Edits to a nanobody against an HPt domain-containing protein from Rhodonellum

Target, an HPt domain-containing protein from Rhodonellum: MIEDMVEGDEDFKSELVSAILHSLLELKEKYQEGATLQNAEIIQQIRHKTKPTLTMFGMERLTEVVNAGKVLIEEKGFEHTEFPKHLEDFLESIHLAIEFMKAYISLQEK

Starting nanobody, numbered sequentially along the chain: EVQLVESGGGLVQAGGSLRLSCVASGITIKDDLLAWYRQPPGNERDWVATIYDEITNYADSVKGRFTVSRDNAKNTLYLQMNSLEPEDTATYYCWDADNGIWGQGTLVTVSS

Backbone model:
């Protein structure tokens, strides 16, 4: 995926990978902030901002979890008994995505 | 072993105060989203308070009476409960969202 999009341009690849990682870190931070404040707008805004990145780079599990969060929050709210498990699923999924990007970057530097 | 252990519960008169502790072992909680929940007898588990970094939030029913805090050096989450009411009677659970872990709970009973 990433290799196809950069077509061998190592400077562009480095910039793209860094931008993806920054987007994932922002998603994690804002999701946790929104969950803490029980602020659906914070989560909606970061979901909207990052959805093109998640879709374009094939982050299917994370995309599914974020979309499920939209339905849960809008229909049942933050205090519903399902919300803790949803947040655990999100944090696991975003952690794995972030660690994948970090590993990808580390392999390039060697 | 990874676990969260609550303590500080007990029997208290209405208007009194208690401080709950939640000590984490096997994990470090300083960067985690942490929360307190409570389960009144015969009812579902209800959210009480959340802390992430320096951000805190409280259920309306406890706002102004309860304070959530964290001591990173002791790897411990706290809940200071003041002006307790009989409706605060519940088993209190701490939760670490990042690790997906709940404590086993500590019972708080507020008598009138």
């Amino acid at each position: 995926m990433i290799e196809d999009m950069v077509e061998g341009d190592e400077d562009f690849k480095s910039e793209l990978v860094s931008a993806i990682l920054h987007s994932l870190l922002e998603l994690k931070e804002k999701y946790q902030e929104g969950a803490t404040l029980q602020n659906a707008e914070i989560i909606q805004q970061i979901r909207h901002k990052t959805k093109p990145t998640l879709t374009m780079f094939g982050m299917e599990r994370l995309t599914e979890v974020v979309n499920a969060g939209k339905v849960l929050i809008e229909e049942k709210g933050f205090e519903h008994t399902e919300f803790p498990k949803h947040l655990e699923d999100f944090l696991e999924s975003i952690h794995l995505a972030i660690e994948f990007m970090k590993a990808y970057i580390s392999l390039q530097e060697k | 072993e990874v676990q969260l252990v609550e303590s500080g519960g007990g029997l208290v008169q209405a208007g009194g105060s208690l401080r709950l502790s939640c000590v984490a072992s096997g994990i470090t909680i300083k960067d985690d989203l942490l929360a307190w929940y409570r389960q009144p007898p015969g009812n579902e588990r209800d959210w009480v308070a959340t802390i992430y970094d320096e951000i805190t939030n409280y259920a309306d029913s406890v706002k102004g009476r309860f304070t959530v805090s964290r001591d990173n050096a002791k790897n411990t989450l706290y809940l200071q409960m003041n002006s307790l009411e009989p409706e605060d009677t519940a088993t209190y659970y701490c939760w670490d969202a990042d690790n997906g872990i709940w404590g086993q709970g500590t019972l708080v009973t507020v008598s009138s």

All structures and effects described here were computed, and none was measured by experiment.

Mutant 1. With Asn57→Val, predicted binding was greatly diminished. In the binder's CDR2, Asn57 had hydrogen-bonded to the backbone of target Thr36 and Leu37 and rested against Leu37. The valine mutant could not be placed reliably. A branched, nonpolar side chain may fit poorly so close to the target's backbone.

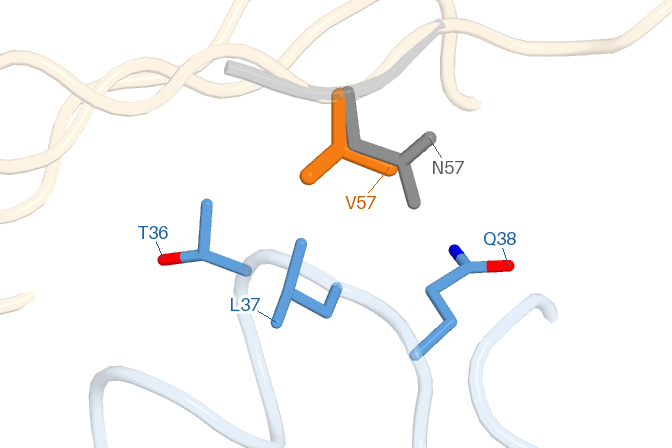
Asn57→Val overlaid on the earlier pose near Thr36, Leu37 and Gln38, with the old side chain gray, the new one orange and target residues blue. Here and below, any dashes link polar atoms that lie close in one sampled model; some don't hold up in repeat predictions, and the text doesn't count them.

Mutant 2. Carrying Trp95→Leu, the nanobody was predicted to be a much weaker binder than the running best, still the starting design. Trp95 in CDR3 had lain against target Pro84, Leu87 and Glu88 and hydrogen-bonded to Glu88. Leucine gave no dependable complex, presumably because it offers neither the broad ring nor its NH donor.

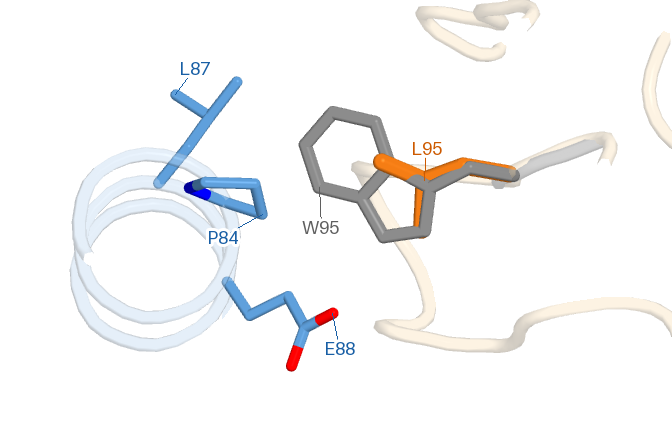
Trp95→Leu overlaid on the earlier pose, with target Pro84, Leu87 and Glu88.

Mutant 3. Computed affinity after Asp98→Ser turned out far lower. Asp98 in CDR3 had made a hydrogen bond to target Gln32 and contacted Leu91, whereas the serine mutant had no well-defined binding mode. The carboxylate may matter for its charge, with target Lys28 nearby, or for the shape of the loop.

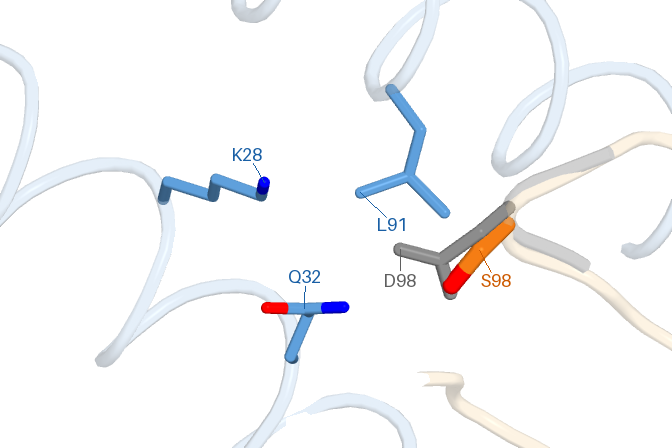
Asp98→Ser overlaid on the earlier pose, with target Lys28, Gln32 and Leu91.

Mutant 4. The Thr56→Tyr change sharply decreased the binder's predicted affinity. Thr56 in CDR2 had only grazed target Thr36 and Leu37, and with tyrosine the docking became uncertain. So little contact hardly explains the loss, though a large ring could have disturbed the loop.

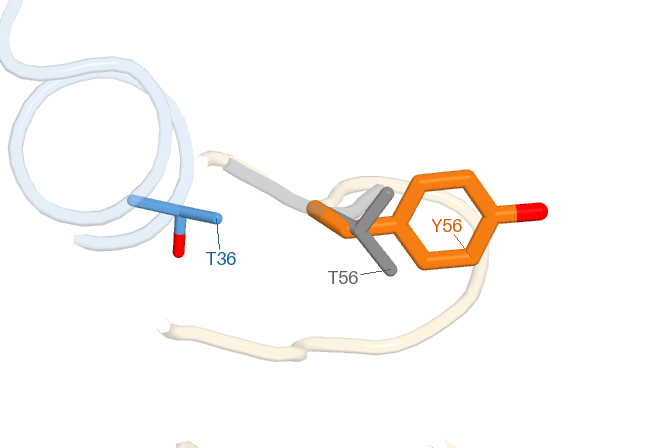
Thr56→Tyr overlaid on the earlier pose, with target Thr36.

Mutant 5. Edited by Tyr52→Phe, the nanobody was expected to bind much more strongly. Tyr52 in CDR2 had sat against target Gln32 and Thr36, with a hydrogen bond to Gln32. Phenylalanine gave up that bond, kept both packing partners and also met Glu33. I infer that the ring was the useful part, and that removing the hydroxyl let it settle better on the helix. This mutant became the running best.

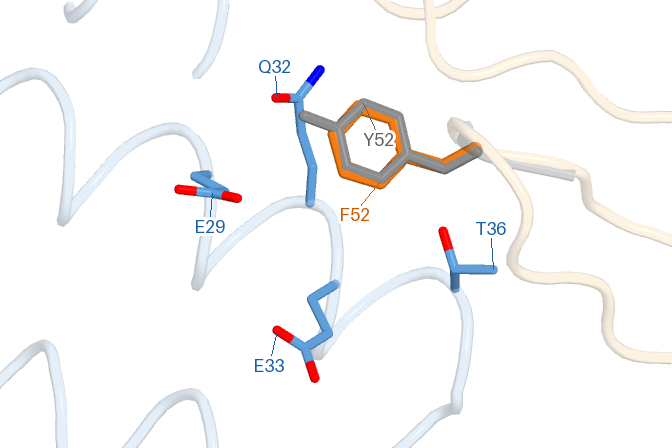
Tyr52→Phe, with target Glu29, Gln32, Glu33 and Thr36.

Mutant 6. The modelled effect of Ala97→Trp was strongly unfavorable for binding. The methyl group of Ala97, in CDR3, had nestled against target Leu87, and no trustworthy arrangement emerged with tryptophan. An indole is probably too large for a position this close to the helix.

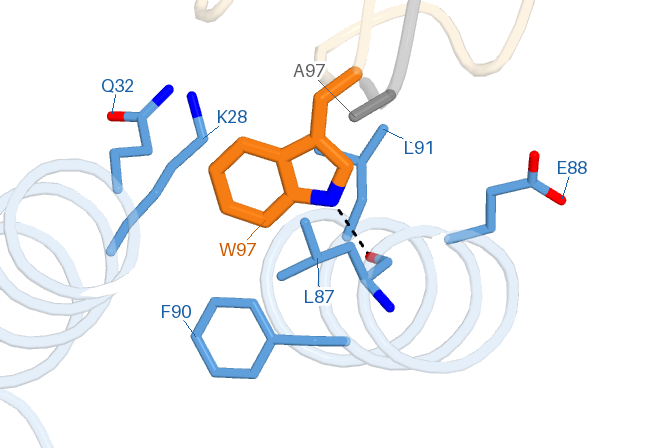
Ala97→Trp, with target residues including Gln32, Leu87, Phe90 and Leu91.

Mutant 7. With Ala97→Ile, computed binding was greatly diminished. The alanine's contact with target Leu87 gave way to an unresolved interface. Isoleucine would ordinarily be a good partner for leucine, so the likely problem was room, even for this smaller increase in bulk.

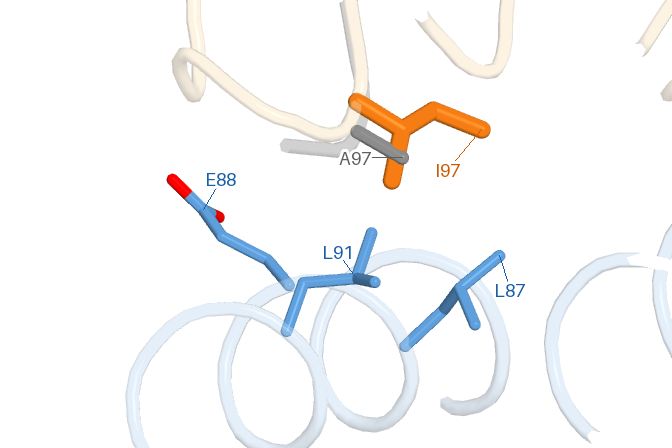
Ala97→Ile, with target Leu87, Glu88 and Leu91.

Mutant 8. Carrying Leu33→Arg, the design was predicted to be a far weaker binder than the running best. Leu33 in the binder's CDR1 had bridged target Gln32 and Leu87, which lie on separate helices. The arginine mutant did not dock convincingly, plausibly because it put a long, charged side chain into a partly hydrophobic seam.

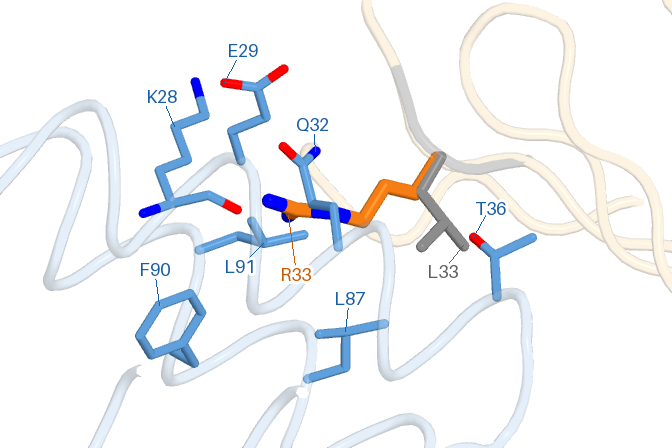
Leu33→Arg overlaid on the earlier pose, with target residues including Gln32, Thr36 and Leu87.

Mutant 9. Predicted affinity following Asp98→Pro came out much lower. The aspartate had started out engaging target Gln32 and Leu91, and with proline the binder's position was in doubt. Like serine, proline removes the charge, and it also restricts the backbone, so either could have unsettled CDR3.

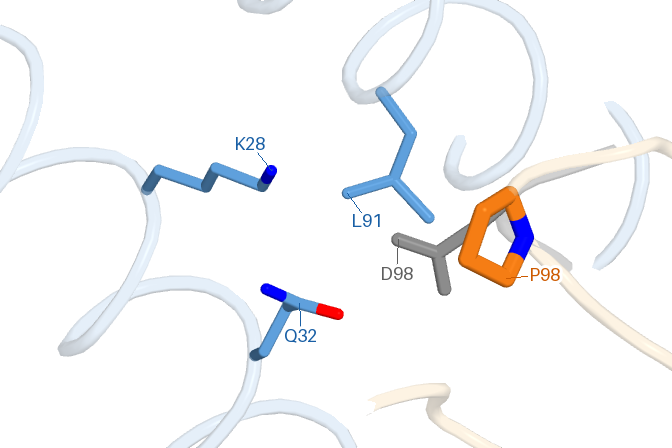
Asp98→Pro, with target Lys28, Gln32 and Leu91.

Mutant 10. The Ile55→Val change decreased the computed affinity. Ile55 in CDR2 had covered target Glu33, Thr36 and Leu37. Valine held on to Thr36 and Leu37 but no longer reached Glu33. The complex remained intact, and the loss is consistent with a side chain one carbon shorter burying less of the helix.

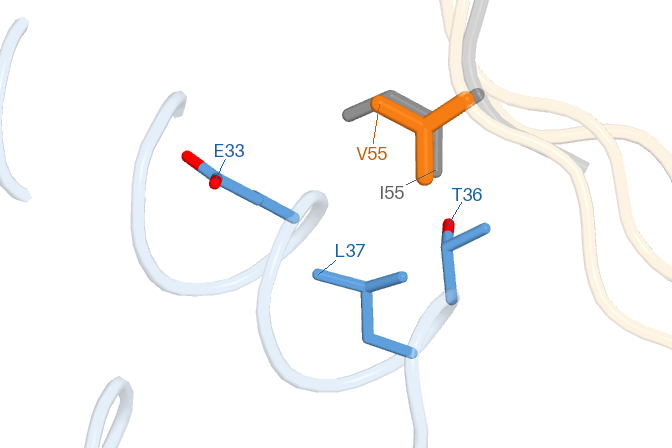
Ile55→Val, with target Glu33, Thr36 and Leu37.

Mutant 11. Edited by Gly100→Trp, the nanobody was expected to bind far less strongly. Gly100 in CDR3 had just brushed target Glu88, and the tryptophan mutant yielded no credible complex. There may be no space for a ring here, or the loop may need glycine's backbone freedom.

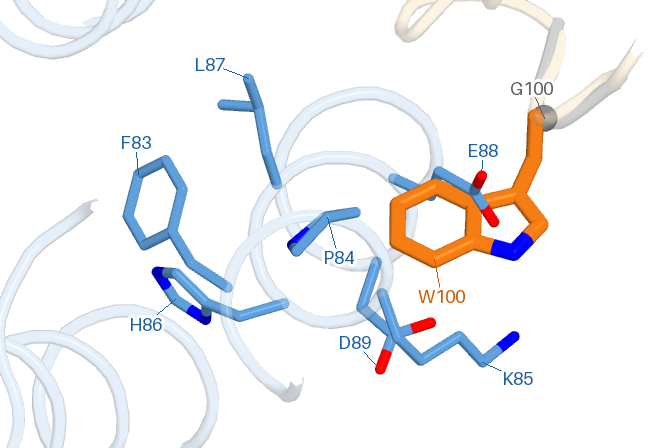
Gly100→Trp overlaid on the earlier pose, with target residues including Pro84, Lys85 and Glu88.

Mutant 12. The predicted effect of Phe52→Ser was strongly unfavorable. The binder's phenyl ring had spread over target Gln32, Glu33 and Thr36, and with serine the binding geometry was left undetermined. A small polar group presumably cannot replace that flat packing surface.

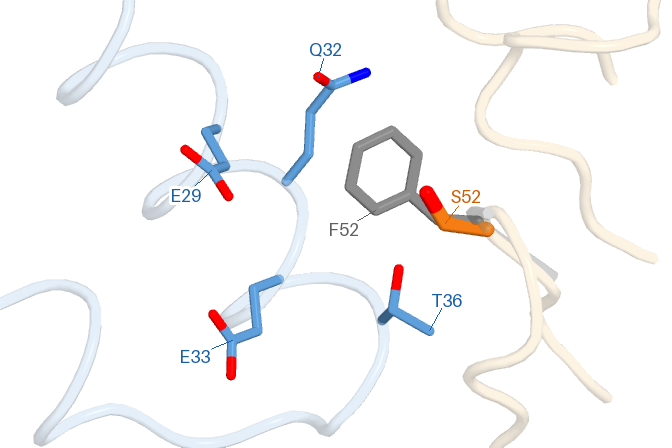
Phe52→Ser, with target Glu29, Gln32, Glu33 and Thr36.

Mutant 13. With Ala97→His, modelled binding was greatly diminished. Where alanine had fitted against target Leu87, histidine gave no reliable placement. Aromatic, aliphatic and polar replacements had now all fared alike, which points to size as their shared difficulty.

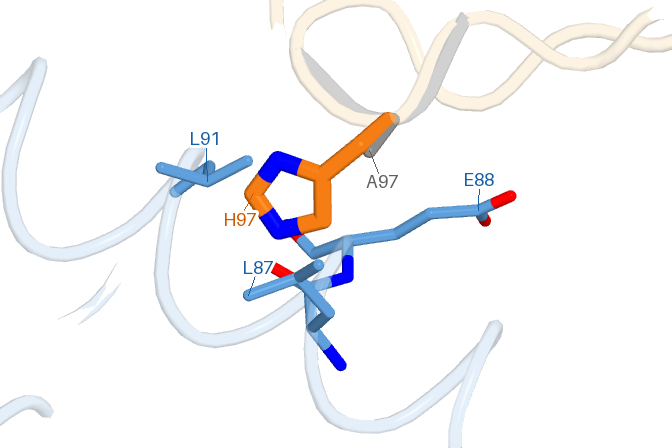
Ala97→His overlaid on the earlier pose, with target Leu87, Glu88 and Leu91.

Mutant 14. Carrying Phe52→Arg, the nanobody was predicted to be a much weaker binder than the running best. The ring's contacts with target Gln32, Glu33 and Thr36 were not replaced by any dependable interface. Target Glu29 and Glu33 might seem to invite a positive charge, but that apparently could not make up for the ring.

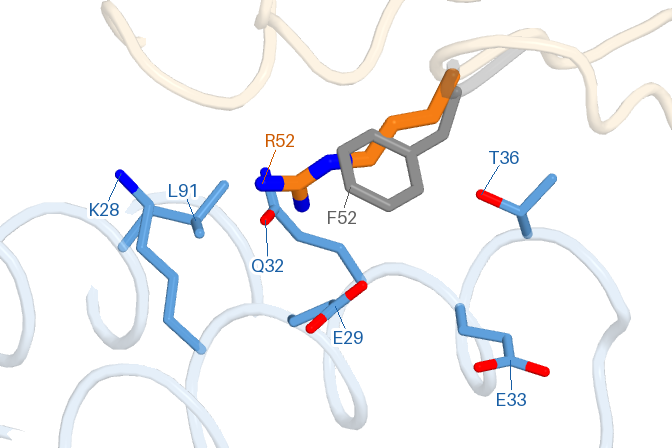
Phe52→Arg overlaid on the earlier pose, with target residues including Glu29, Gln32, Glu33 and Thr36.

Mutant 15. Computed affinity after Asn57→Met turned out far lower. Asparagine had bonded to the backbone of target Thr36 and Leu37, and the methionine mutant could not be docked with any certainty. Methionine is flexible and unbranched, so valine's branching was probably not the whole problem; nonpolar bulk in general may be unwelcome here.

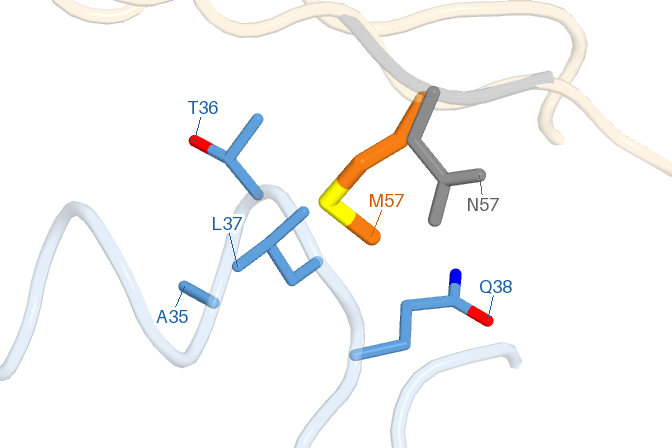
Asn57→Met overlaid on the earlier pose, with target Ala35, Thr36, Leu37 and Gln38.

Mutant 16. The Asn57→Gly change increased the binder's predicted affinity. Glycine lost the backbone hydrogen bonds to target Thr36 and Leu37 and the packing against Leu37, leaving only a light touch on Thr36. Elsewhere, binder Asp98 lost its hydrogen bond to target Gln32. The contacts do not explain the gain, but they show that these bonds were dispensable. Perhaps the position is cramped, or favors a backbone shape that glycine and asparagine adopt more easily than valine or methionine. This mutant, which retained Phe52, became the running best.

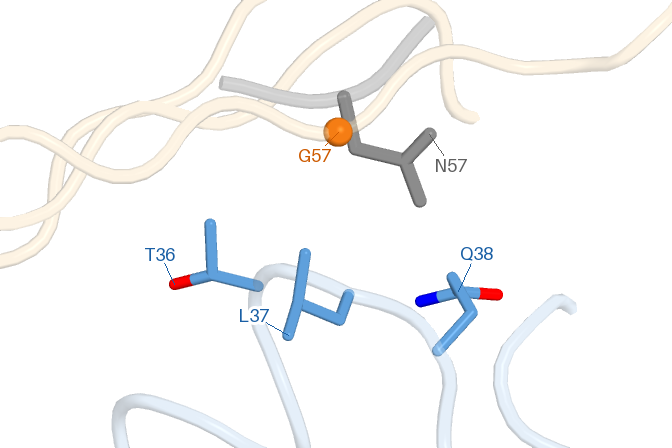
Asn57→Gly, with target Thr36, Leu37 and Gln38.

Mutant 17. Edited by Phe52→Lys, the design was expected to bind much less strongly. In the running best, Phe52 rested on target Gln32 and Thr36; with lysine, no clear binding mode remained. As with arginine, a flexible cation seems a poor substitute for a rigid aromatic face.

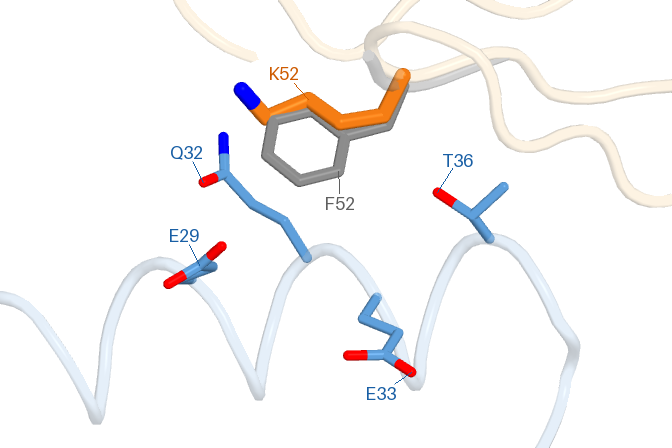
Phe52→Lys overlaid on the earlier pose, with target Glu29, Gln32, Glu33 and Thr36.

Mutant 18. The computed effect of Ile51→Leu was roughly neutral for binding. At this CDR2 position, both side chains made only marginal contact with target Thr36. Exchanging similar hydrophobic residues at the fringe presumably changed little, and the running best kept isoleucine.

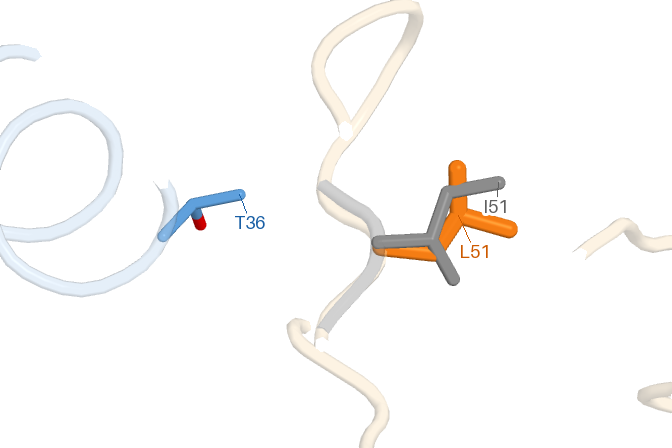
Ile51→Leu, with target Thr36.

Mutant 19. With Asp98→Val, predicted binding was greatly diminished. By now binder Asp98 only skimmed target Lys28, Gln32 and Leu91, yet the valine mutant gave no convincing complex. The hydrogen bond to Gln32 was already gone and cannot account for this. A role for the charge or for loop shape would fit serine, proline and valine alike.

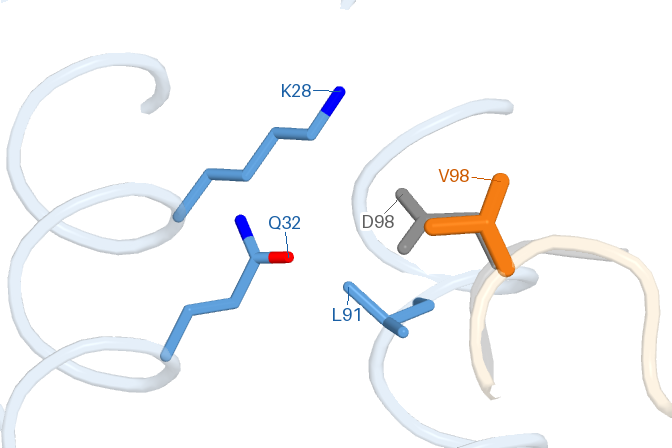
Asp98→Val overlaid on the earlier pose, with target Lys28, Gln32 and Leu91.

The best design overall was mutant 16, carrying Tyr52→Phe/Asn57→Gly. It was predicted to bind far better than the starting nanobody, with a confidently modelled interface.

Final sequence: EVQLVESGGGLVQAGGSLRLSCVASGITIKDDLLAWYRQPPGNERDWVATIFDEITGYADSVKGRFTVSRDNAKNTLYLQMNSLEPEDTATYYCWDADNGIWGQGTLVTVSS

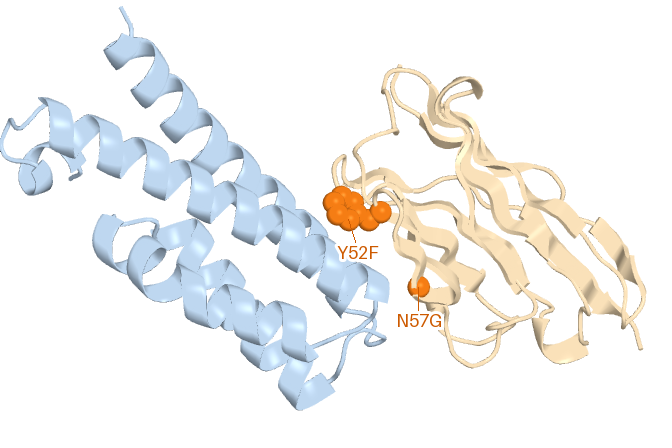
The final complex, with the target pale blue, the binder pale orange and the edited positions Phe52 and Gly57 as orange spheres.

Against this target, the predictions favor close packing on two helices. On the first, binder position 52 wants an aromatic ring over target Gln32 and Thr36, preferably phenylalanine, and position 55 wants isoleucine's reach across target Glu33, Thr36 and Leu37. On the second, binder Trp95 covers target Pro84 and Leu87 and hydrogen-bonds to Glu88, while position 97 needs to stay as small as alanine against target Leu87. Binder Leu33 joins the two helices with a nonpolar side chain.

The binder's framework completes the interface, although these positions were not varied: Tyr37 and Trp102 meet target Pro84, Glu44 meets Thr81, Trp47 meets Gln38 and Glu79, and Thr50 in CDR2 meets Thr36.

At the binder's edges, the predictions favor glycine at 57 and keeping Thr56, Asp98 and Gly100, despite their slight contacts, while 51 accepts isoleucine or leucine. They argue against positive charges at 33 or 52, smaller side chains at 52, 55 or 95, large rings at 56 or 100, and nonpolar bulk at 57. A hydrogen bond is not always worth preserving here, since both edits that improved predicted binding gave up hydrogen bonding.